User: A lone tryptophan sits in a largely helical site on my target, a nucleotide modification associated domain-containing protein from Bacteroidota. How does my minibinder meet that site?

Target: MKDYGSAWRILRLPSLTDQIFIKAQRIRGLQQNKEQKVDEGQQSEFIGVINYCIMALIQLENGVVEQPDLSLEDAIVLYDKKVAITKQLMMDKNHDYGEAWRDMRVSSLTDLILQKLLRVKQIEDNQGKTLVSEGIDANYQDMINYSVFALIHLNEE

Starting binder: MTPKERYLRDAARLRERLAAGEVSNREYLREAYRLLRAFRRAPGADQRDAPEIFFDQIFFFVAHAR

Backbone model:
Amino acid sequence: MKDYGSAWRILRLPSLTDQIFIKAQRIRGLQQNKEQKVDEGQQSEFIGVINYCIMALIQLENGVVEQPDLSLEDAIVLYDKKVAITKQLMMDKNHDYGEAWRDMRVSSLTDLILQKLLRVKQIEDNQGKTLVSEGIDANYQDMINYSVFALIHLNEE
Amino acid sequence: MTPKERYLRDAARLRERLAAGEVSNREYLREAYRLLRAFRRAPGADQRDAPEIFFDQIFFFVAHAR
Repeated sequence: MKDYGSAWRILRLPSLTDQIFIKAQRIRGLQQNKEQKVDEGQQSEFIGVINYCIMALIQLENGVVEQPDLSLEDAIVLYDKKVAITKQLMMDKNHDYGEAWRDMRVSSLTDLILQKLLRVKQIEDNQGKTLVSEGIDANYQDMINYSVFALIHLNEE
Repeated sequence: MTPKERYLRDAARLRERLAAGEVSNREYLREAYRLLRAFRRAPGADQRDAPEIFFDQIFFFVAHAR
């Protein structure tokens, strides 16, 4: 987020979806490499997934702009609001479904992120409906939570 | 102090150091993982707390890292 100020405010949602997809595919590639210690590479990519998903949630609510329109401080405020909502969703789901994430493999969490991306792309391609009415935000929130769970699992040492 | 209380104290101090420029991004992540690992290994720690308490560290990093 901080590396480029608010330049990401010009990004359209399909561009953010593609960036998340690239990172998820890199994670899968790292997982398929049996002979390397790949935890730090996966860690970096999952953090990137989280970052782009938060940007997507902001763009969904606030719209895409032609020029950067936020100070760093204002961007952090919007970011923190999306974080709070996503955290509450995670806590609610853990309450309702127990602690199923503890038994999920990192590879399975990665596959779920990819599944959410396919759903997001389907929603983006649906020209007759608004993105909000399709619940696209829930998909980004789920990908964030799967990434947090994966990061916890990568701290097994 | 409970393992959760100790984690939350130490995690808050680490976030302040990142915001003040006293630790690098890499040092922050290294310490964030060390704190989580200490919590996970602490006798009596409720492991159901791990997603919530780690969530705050990661999202602070994404918002404030340089």

Advisor: All structures and outcomes here are computed, with no affinity measurements behind them. The binder's third helix lays Pro51 against that tryptophan, target Trp101, and sets Phe54, Phe55 and Phe59 on a mostly hydrophobic surface. Its second helix reaches target Ile152, Asn155 and Glu156. Each step makes replacements in the reference, the best binder so far, and is compared with it.

User: Is binding impaired by L36S+F55Q?

Advisor: Yes, severely, the prediction says. Leu36 rests on target Ile152 and Asn155, whereas serine only grazes the latter. Phe55 spans target Val83, Thr86, Lys87, Met90 and Val148; glutamine keeps only Val148, and the binder shifts. Lost hydrophobic burial probably matters, though neither replacement is isolated.

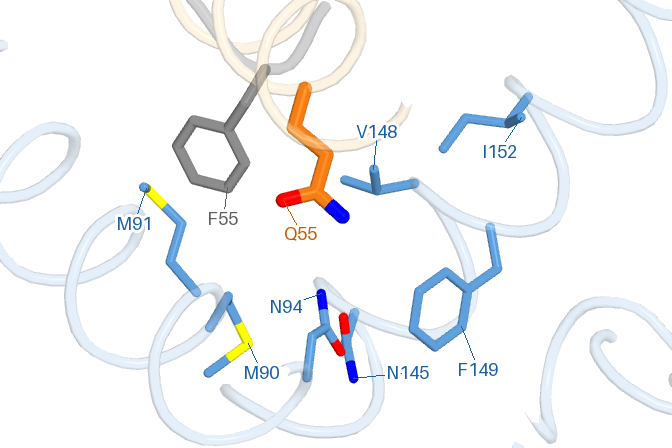
F55Q near target Met90, Val148 and Phe149, with the old side chain gray, the new orange and target residues blue. In every panel, a dashed line is a polar contact in that particular model; the description keeps to bonds found in a majority of the models.

User: In which direction does R37L+R40Y push binding?

Advisor: Far downward, as modelled. Arg37 hydrogen-bonds to target Asn155, and Arg40 forms a salt bridge with target Glu156. The variant cannot be placed reliably, so its contacts are unknown, but losing these polar links is a plausible cause.

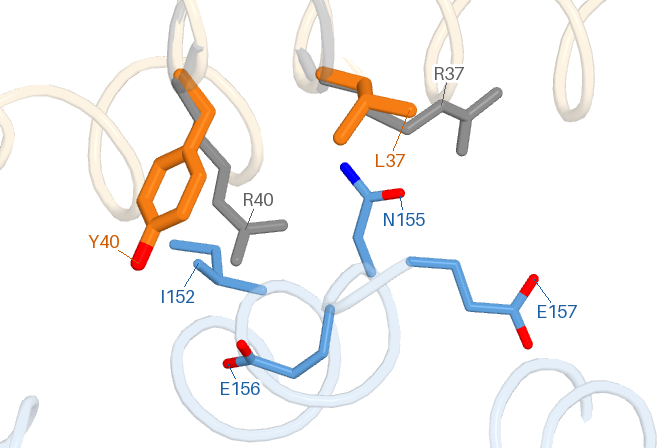
R37L+R40Y laid onto the reference pose, near target Asn155, Glu156 and Glu157.

User: Can you tell me whether binding gets worse or better with F55Y+V62M?

Advisor: Worse, by prediction. Tyr55 keeps the ring's contacts and adds a hydrogen bond to target Asn145, while Met62 adds target Ile47 and Ile50. Yet binder Ile58 leaves target Leu151, so the extra bulk may disturb neighboring packing.

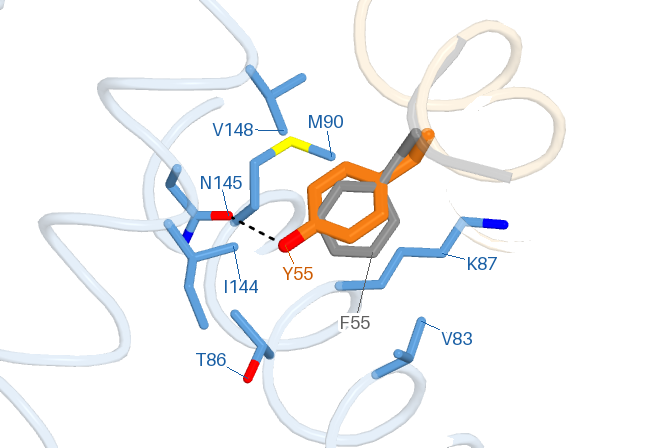
F55Y among target Val83, Met90 and Asn145.

User: Does A11G impair binding?

Advisor: No, predicted binding is preserved. Neither residue at this first-helix position holds a contact with the target, and small gains and losses elsewhere seem to cancel. The starting design remains the reference.

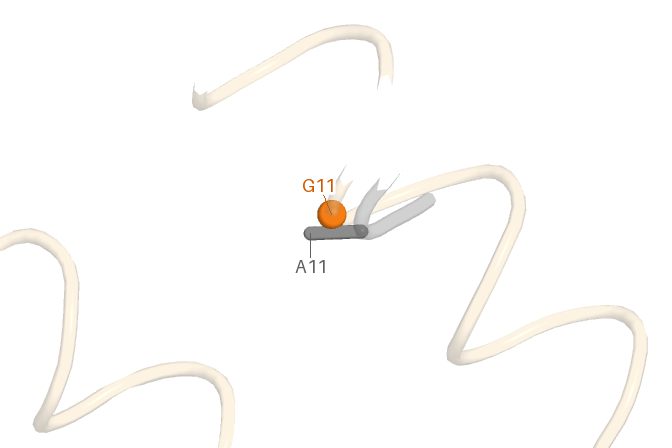
A11G, with no target residue close enough to draw.

User: Which way does Y33F push binding?

Advisor: Upward, in the prediction. Tyr33, on the second helix, touches target Gln43 and Asn155. Phenylalanine keeps both, adds target Leu151 and gains a backbone hydrogen bond to that asparagine. Shedding the hydroxyl probably lets the ring settle against nonpolar surface. Y33F joins the reference.

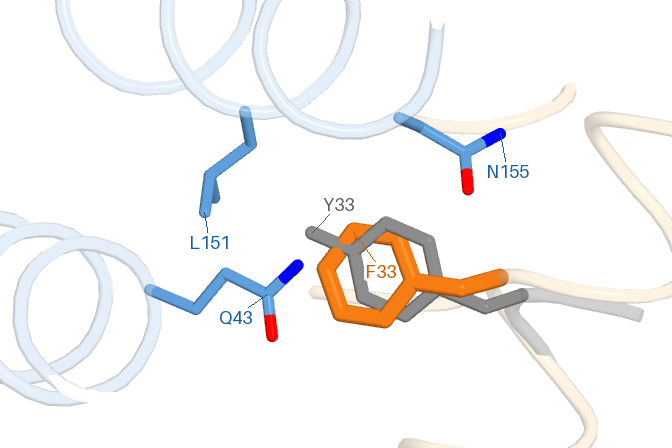
Y33F beside target Gln43, Leu151 and Asn155.

User: Does binding get worse or better with Q57L?

Advisor: Much worse, as computed. Neither side chain at this third-helix position steadily touches the target. Binder Ile58 loses target Leu151 while binder Glu52 gains a salt bridge to target Lys87, which hardly explains so large a drop.

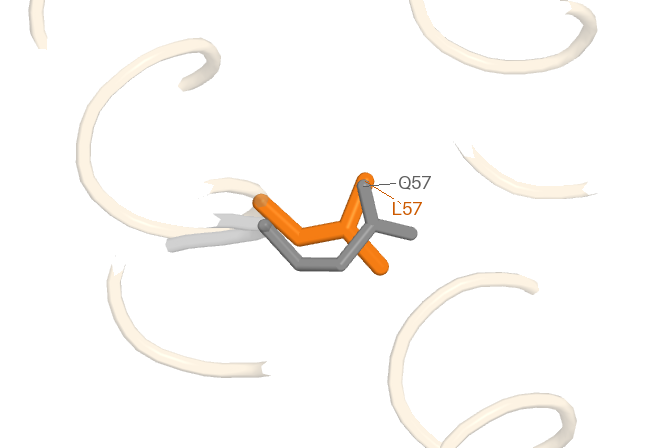
Q57L, with no target residue near enough to show.

User: Is binding impaired by F59L+F61Y?

Advisor: Not at all; predicted binding is greatly enhanced. Leu59 meets target Ile50, Ile54, Val83 and Ile144, as phenylalanine does, with less bulk. Tyr61 keeps target Ile47 and adds a hydrogen bond to target Lys2. Binder Ala50 and Val62 also gain target Trp101 and Ile50, respectively, suggesting closer seating. This step cannot divide the credit, and both replacements enter the reference.

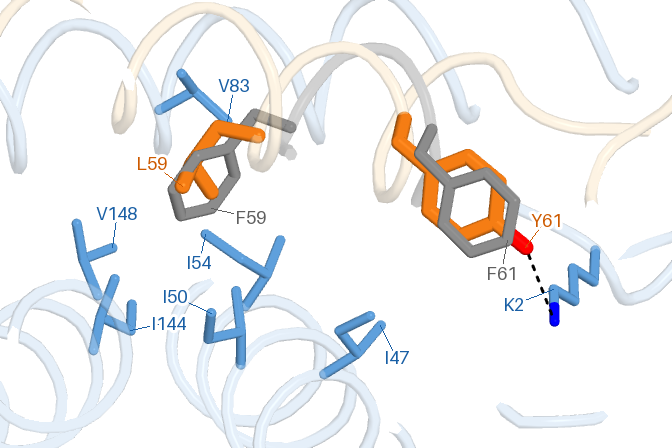
F59L+F61Y with target Lys2, Ile47, Ile50, Ile54, Val83 and Ile144.

User: In which direction does L59M push binding?

Advisor: Downward, as modelled. Methionine keeps target Ile50 and Val83 and gains a backbone hydrogen bond to target Tyr79, but loses target Ile54 and Ile144. Its unbranched chain seems to fill the pocket less well than leucine's forked tip.

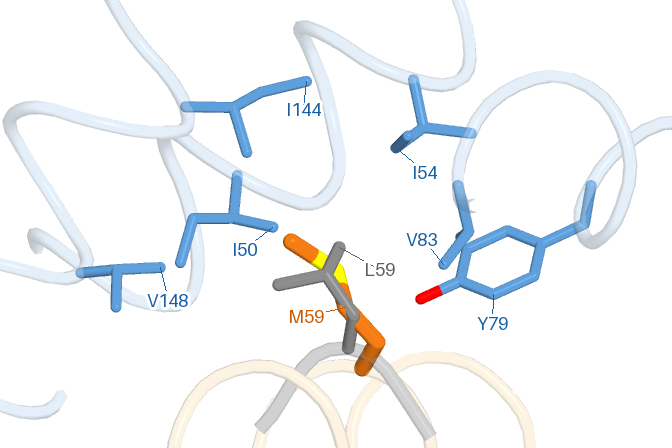
L59M among target Ile50, Ile54, Tyr79 and Val83.

User: Is binding worse or better with Y61F?

Advisor: Most likely neither, the prediction says. The ring stays on target Ile47, and the lost hydrogen bond to target Lys2 appears dispensable. This reversal points to F59L as the source of the earlier gain. The reference keeps Tyr61.

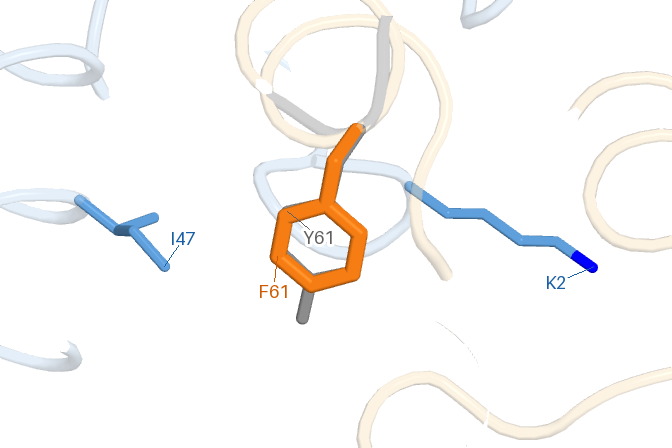
Y61F beside target Lys2 and Ile47.

User: Does F54V+A65L impair binding?

Advisor: Yes, heavily, as computed. Val54 retains target Leu151 and Ile152 and adds Val148, while position 65, in the binder's tail, loses its faint touch on target Met1 and Lys2. Binder Leu36 also comes off target Ile152 and Asn155. Either replacement could be responsible.

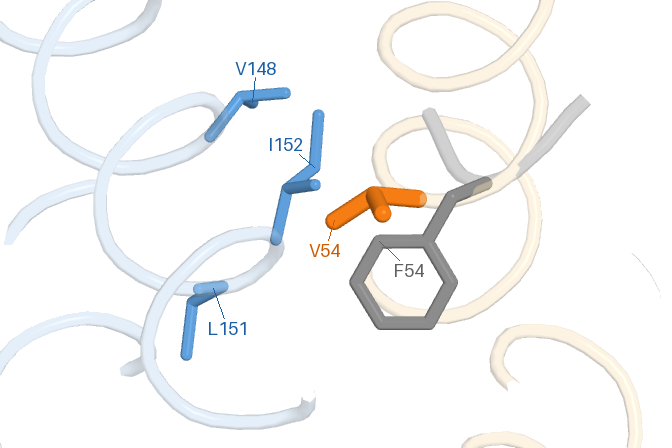
F54V against target Val148, Leu151 and Ile152.

User: Where does L36V+A63M push binding?

Advisor: Far downward, by prediction. The shorter Val36 no longer reaches target Ile152 or Asn155. Met63 extends from target Tyr79, alanine's partner, to target Ile76 and Asp80. Shortening Leu36 again accompanies a loss, though again alongside another replacement.

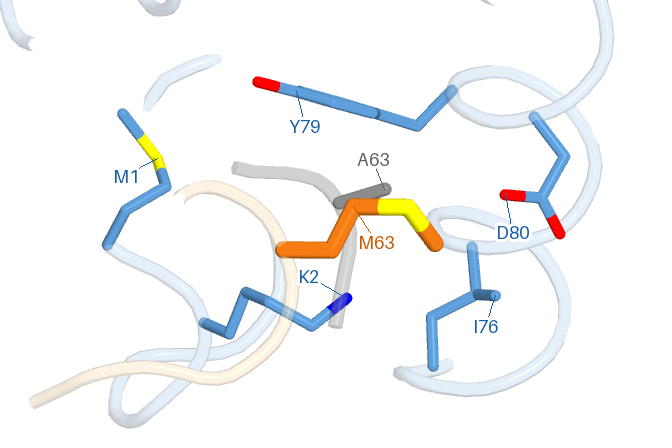
A63M near target Ile76, Tyr79 and Asp80.

User: Can you tell me whether R26S makes binding worse or better?

Advisor: Neither is expected. Arginine and serine both lack a lasting target contact at this second-helix position, so the charge seems unnecessary. The reference keeps Arg26.

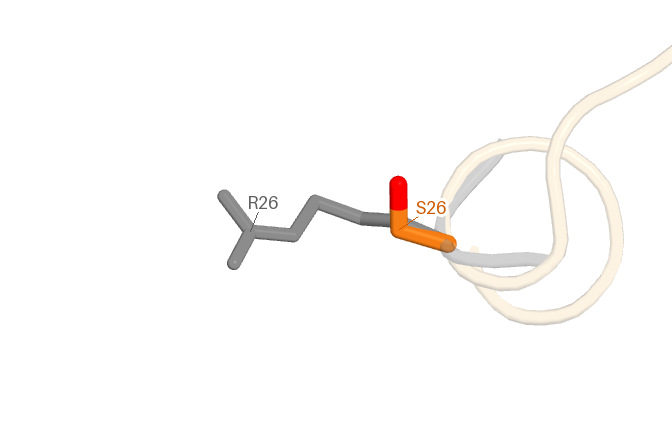
R26S, with no target residue within drawing range.

User: Is binding impaired by R26E+F54A?

Advisor: Yes, the predicted loss is large. Position 26 still has no steady partner. Ala54 keeps target Ile152 but loses Leu151, and binder Phe33, Leu36 and Arg37 each lose an interaction with target Asn155. Since R26S is tolerated, the missing ring is the likelier cause, though the new negative charge may contribute.

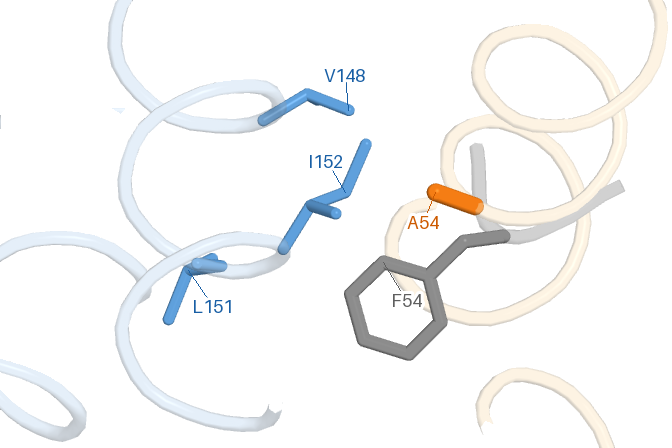
F54A near target Val148, Leu151 and Ile152.

User: In which direction does A65L alone push binding?

Advisor: Sharply downward, as modelled. Alanine grazes target Met1 and Lys2; leucine grazes target Lys2 and Tyr4. Binder Val62 loses its backbone hydrogen bond with target Met1, and binder Leu59 loses target Ile144, so bulk here may unseat the helix end. This replacement could account for the F54V+A65L result by itself.

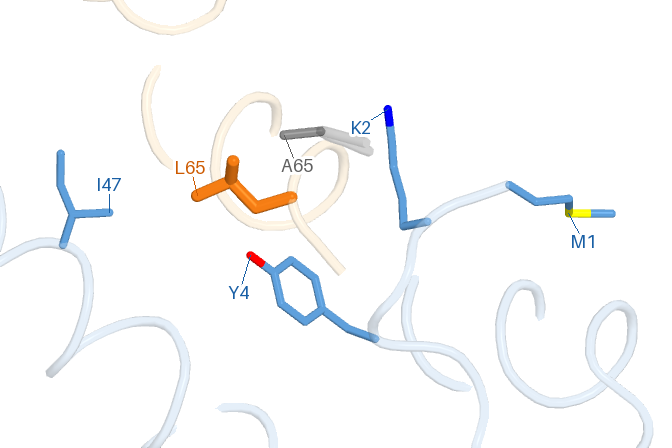
A65L beside target Met1, Lys2 and Tyr4.

User: Does binding get worse or better with H64L?

Advisor: Far worse, in the prediction. His64, at the end of the third helix, hydrogen-bonds to target Asp80. Leucine's side chain cannot, and finds no other steady partner. Contacts with target Met1, Trp101 and Ile144 also vanish, suggesting that histidine helps position the whole helix.

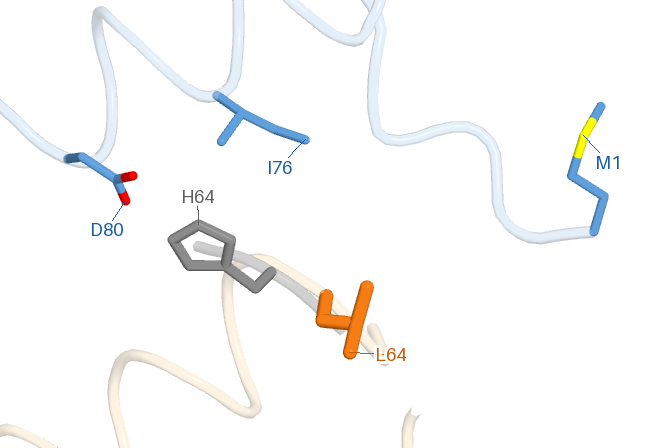
H64L near target Met1, Ile76 and Asp80.

User: Does L59I impair binding?

Advisor: Yes, greatly, as computed. Of leucine's pocket partners, isoleucine keeps only target Val83, and binder His64 loses its bond to target Asp80. The isomers match in size, so shape probably matters: branching next to the backbone may keep the side chain from reaching inward.

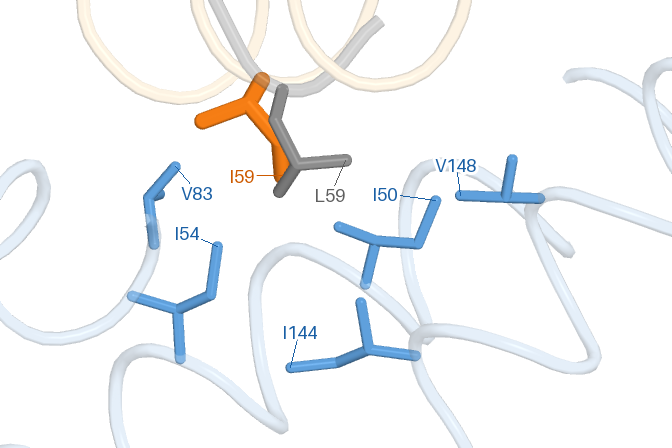
L59I among target Ile50, Ile54, Val83 and Ile144.

User: Which way does L59Y push binding?

Advisor: Steeply downward, by prediction. Tyrosine gives up target Ile50, Ile54 and Ile144 and lies against target Tyr79, Asp80 and Val83. It hydrogen-bonds to that aspartate, while binder His64 no longer does. Phenylalanine can occupy the pocket, so the polar hydroxyl probably steers this ring out.

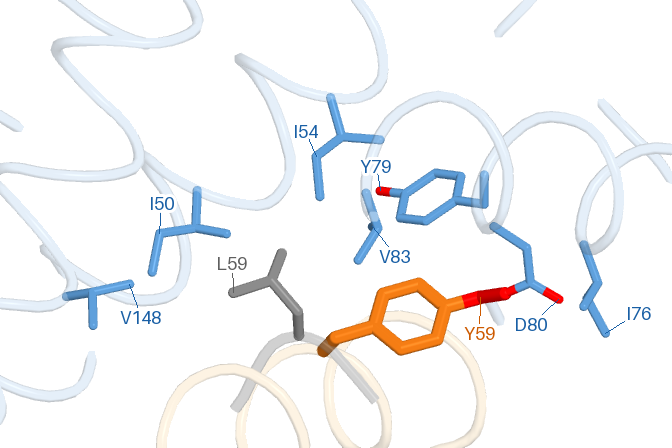
L59Y with target Ile50, Tyr79, Asp80 and Val83.

User: Is binding worse or better with I58W?

Advisor: It is expected to be much worse. Ile58 rests on target Leu151; tryptophan instead reaches target Ile47, Ile50 and Val83 and hydrogen-bonds to target Tyr79. Binder Leu29 and Phe33 lose target Ile47 and Leu151, respectively, so the large ring may displace the second helix.

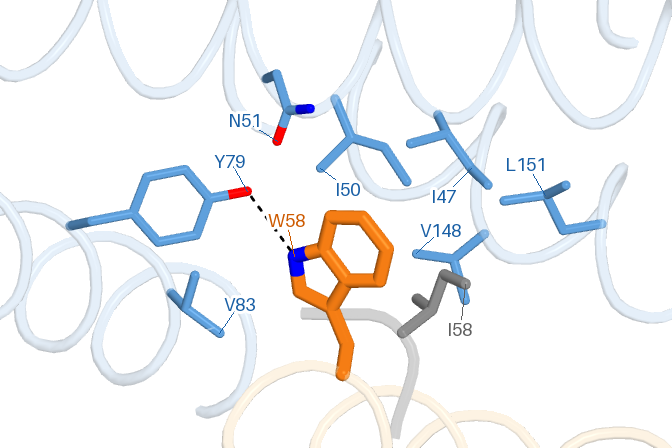
I58W among target Ile47, Ile50, Tyr79 and Leu151.

User: Is binding impaired by E52W?

Advisor: Yes, predicted binding falls. Glu52 lies against target Lys87 and Met91 and forms a salt bridge with the lysine. Tryptophan only skims that area, apparently offering too little packing to repay the lost charge pair.

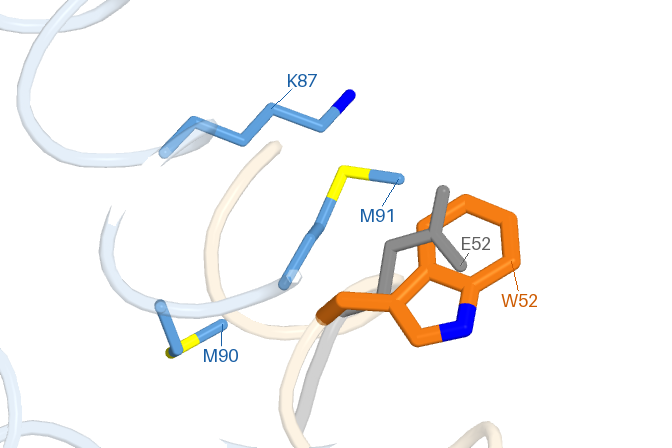
E52W near target Lys87, Met90 and Met91.

User: Which design comes out best overall?

Advisor: The reference carrying Y33F+F59L+Y61 in place of Phe61, that is, Y33F+F59L+F61Y. It is predicted to bind far better than the start, with a confidently modelled interface.

Final binder: MTPKERYLRDAARLRERLAAGEVSNREYLREAFRLLRAFRRAPGADQRDAPEIFFDQILFYVAHAR

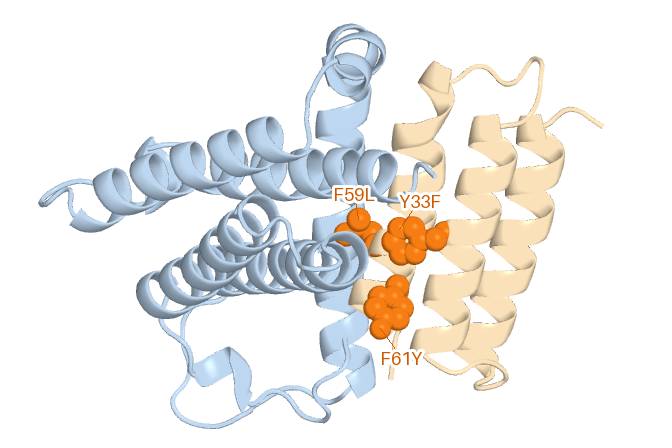
The final complex, with the target pale blue, the binder pale orange and the Y33F+F59L+F61Y side chains as orange spheres.

User: So what does this target want from a binder?

Advisor: The predictions favor a closely fitted hydrophobic center. The clearest preferences are leucine at binder position 59, in the pocket of target Ile50, Ile54, Val83 and Ile144, and phenylalanine at 33, against target Leu151. They also favor keeping binder Ile58 and, on evidence from paired replacements only, Leu36, Phe54 and Phe55. Phenylalanine and tyrosine serve equally at 61.

Around that center they favor complementary polar groups: binder His64 for target Asp80, binder Glu52 for target Lys87 and, less certainly, binder Arg37 and Arg40 for target Asn155 and Glu156.

They disfavor methionine, isoleucine or tyrosine at binder position 59, tryptophan at 52 or 58, and leucine at 57, 64 or 65. A larger side chain that finds new contacts tends to lower predicted binding when its neighbors lose theirs.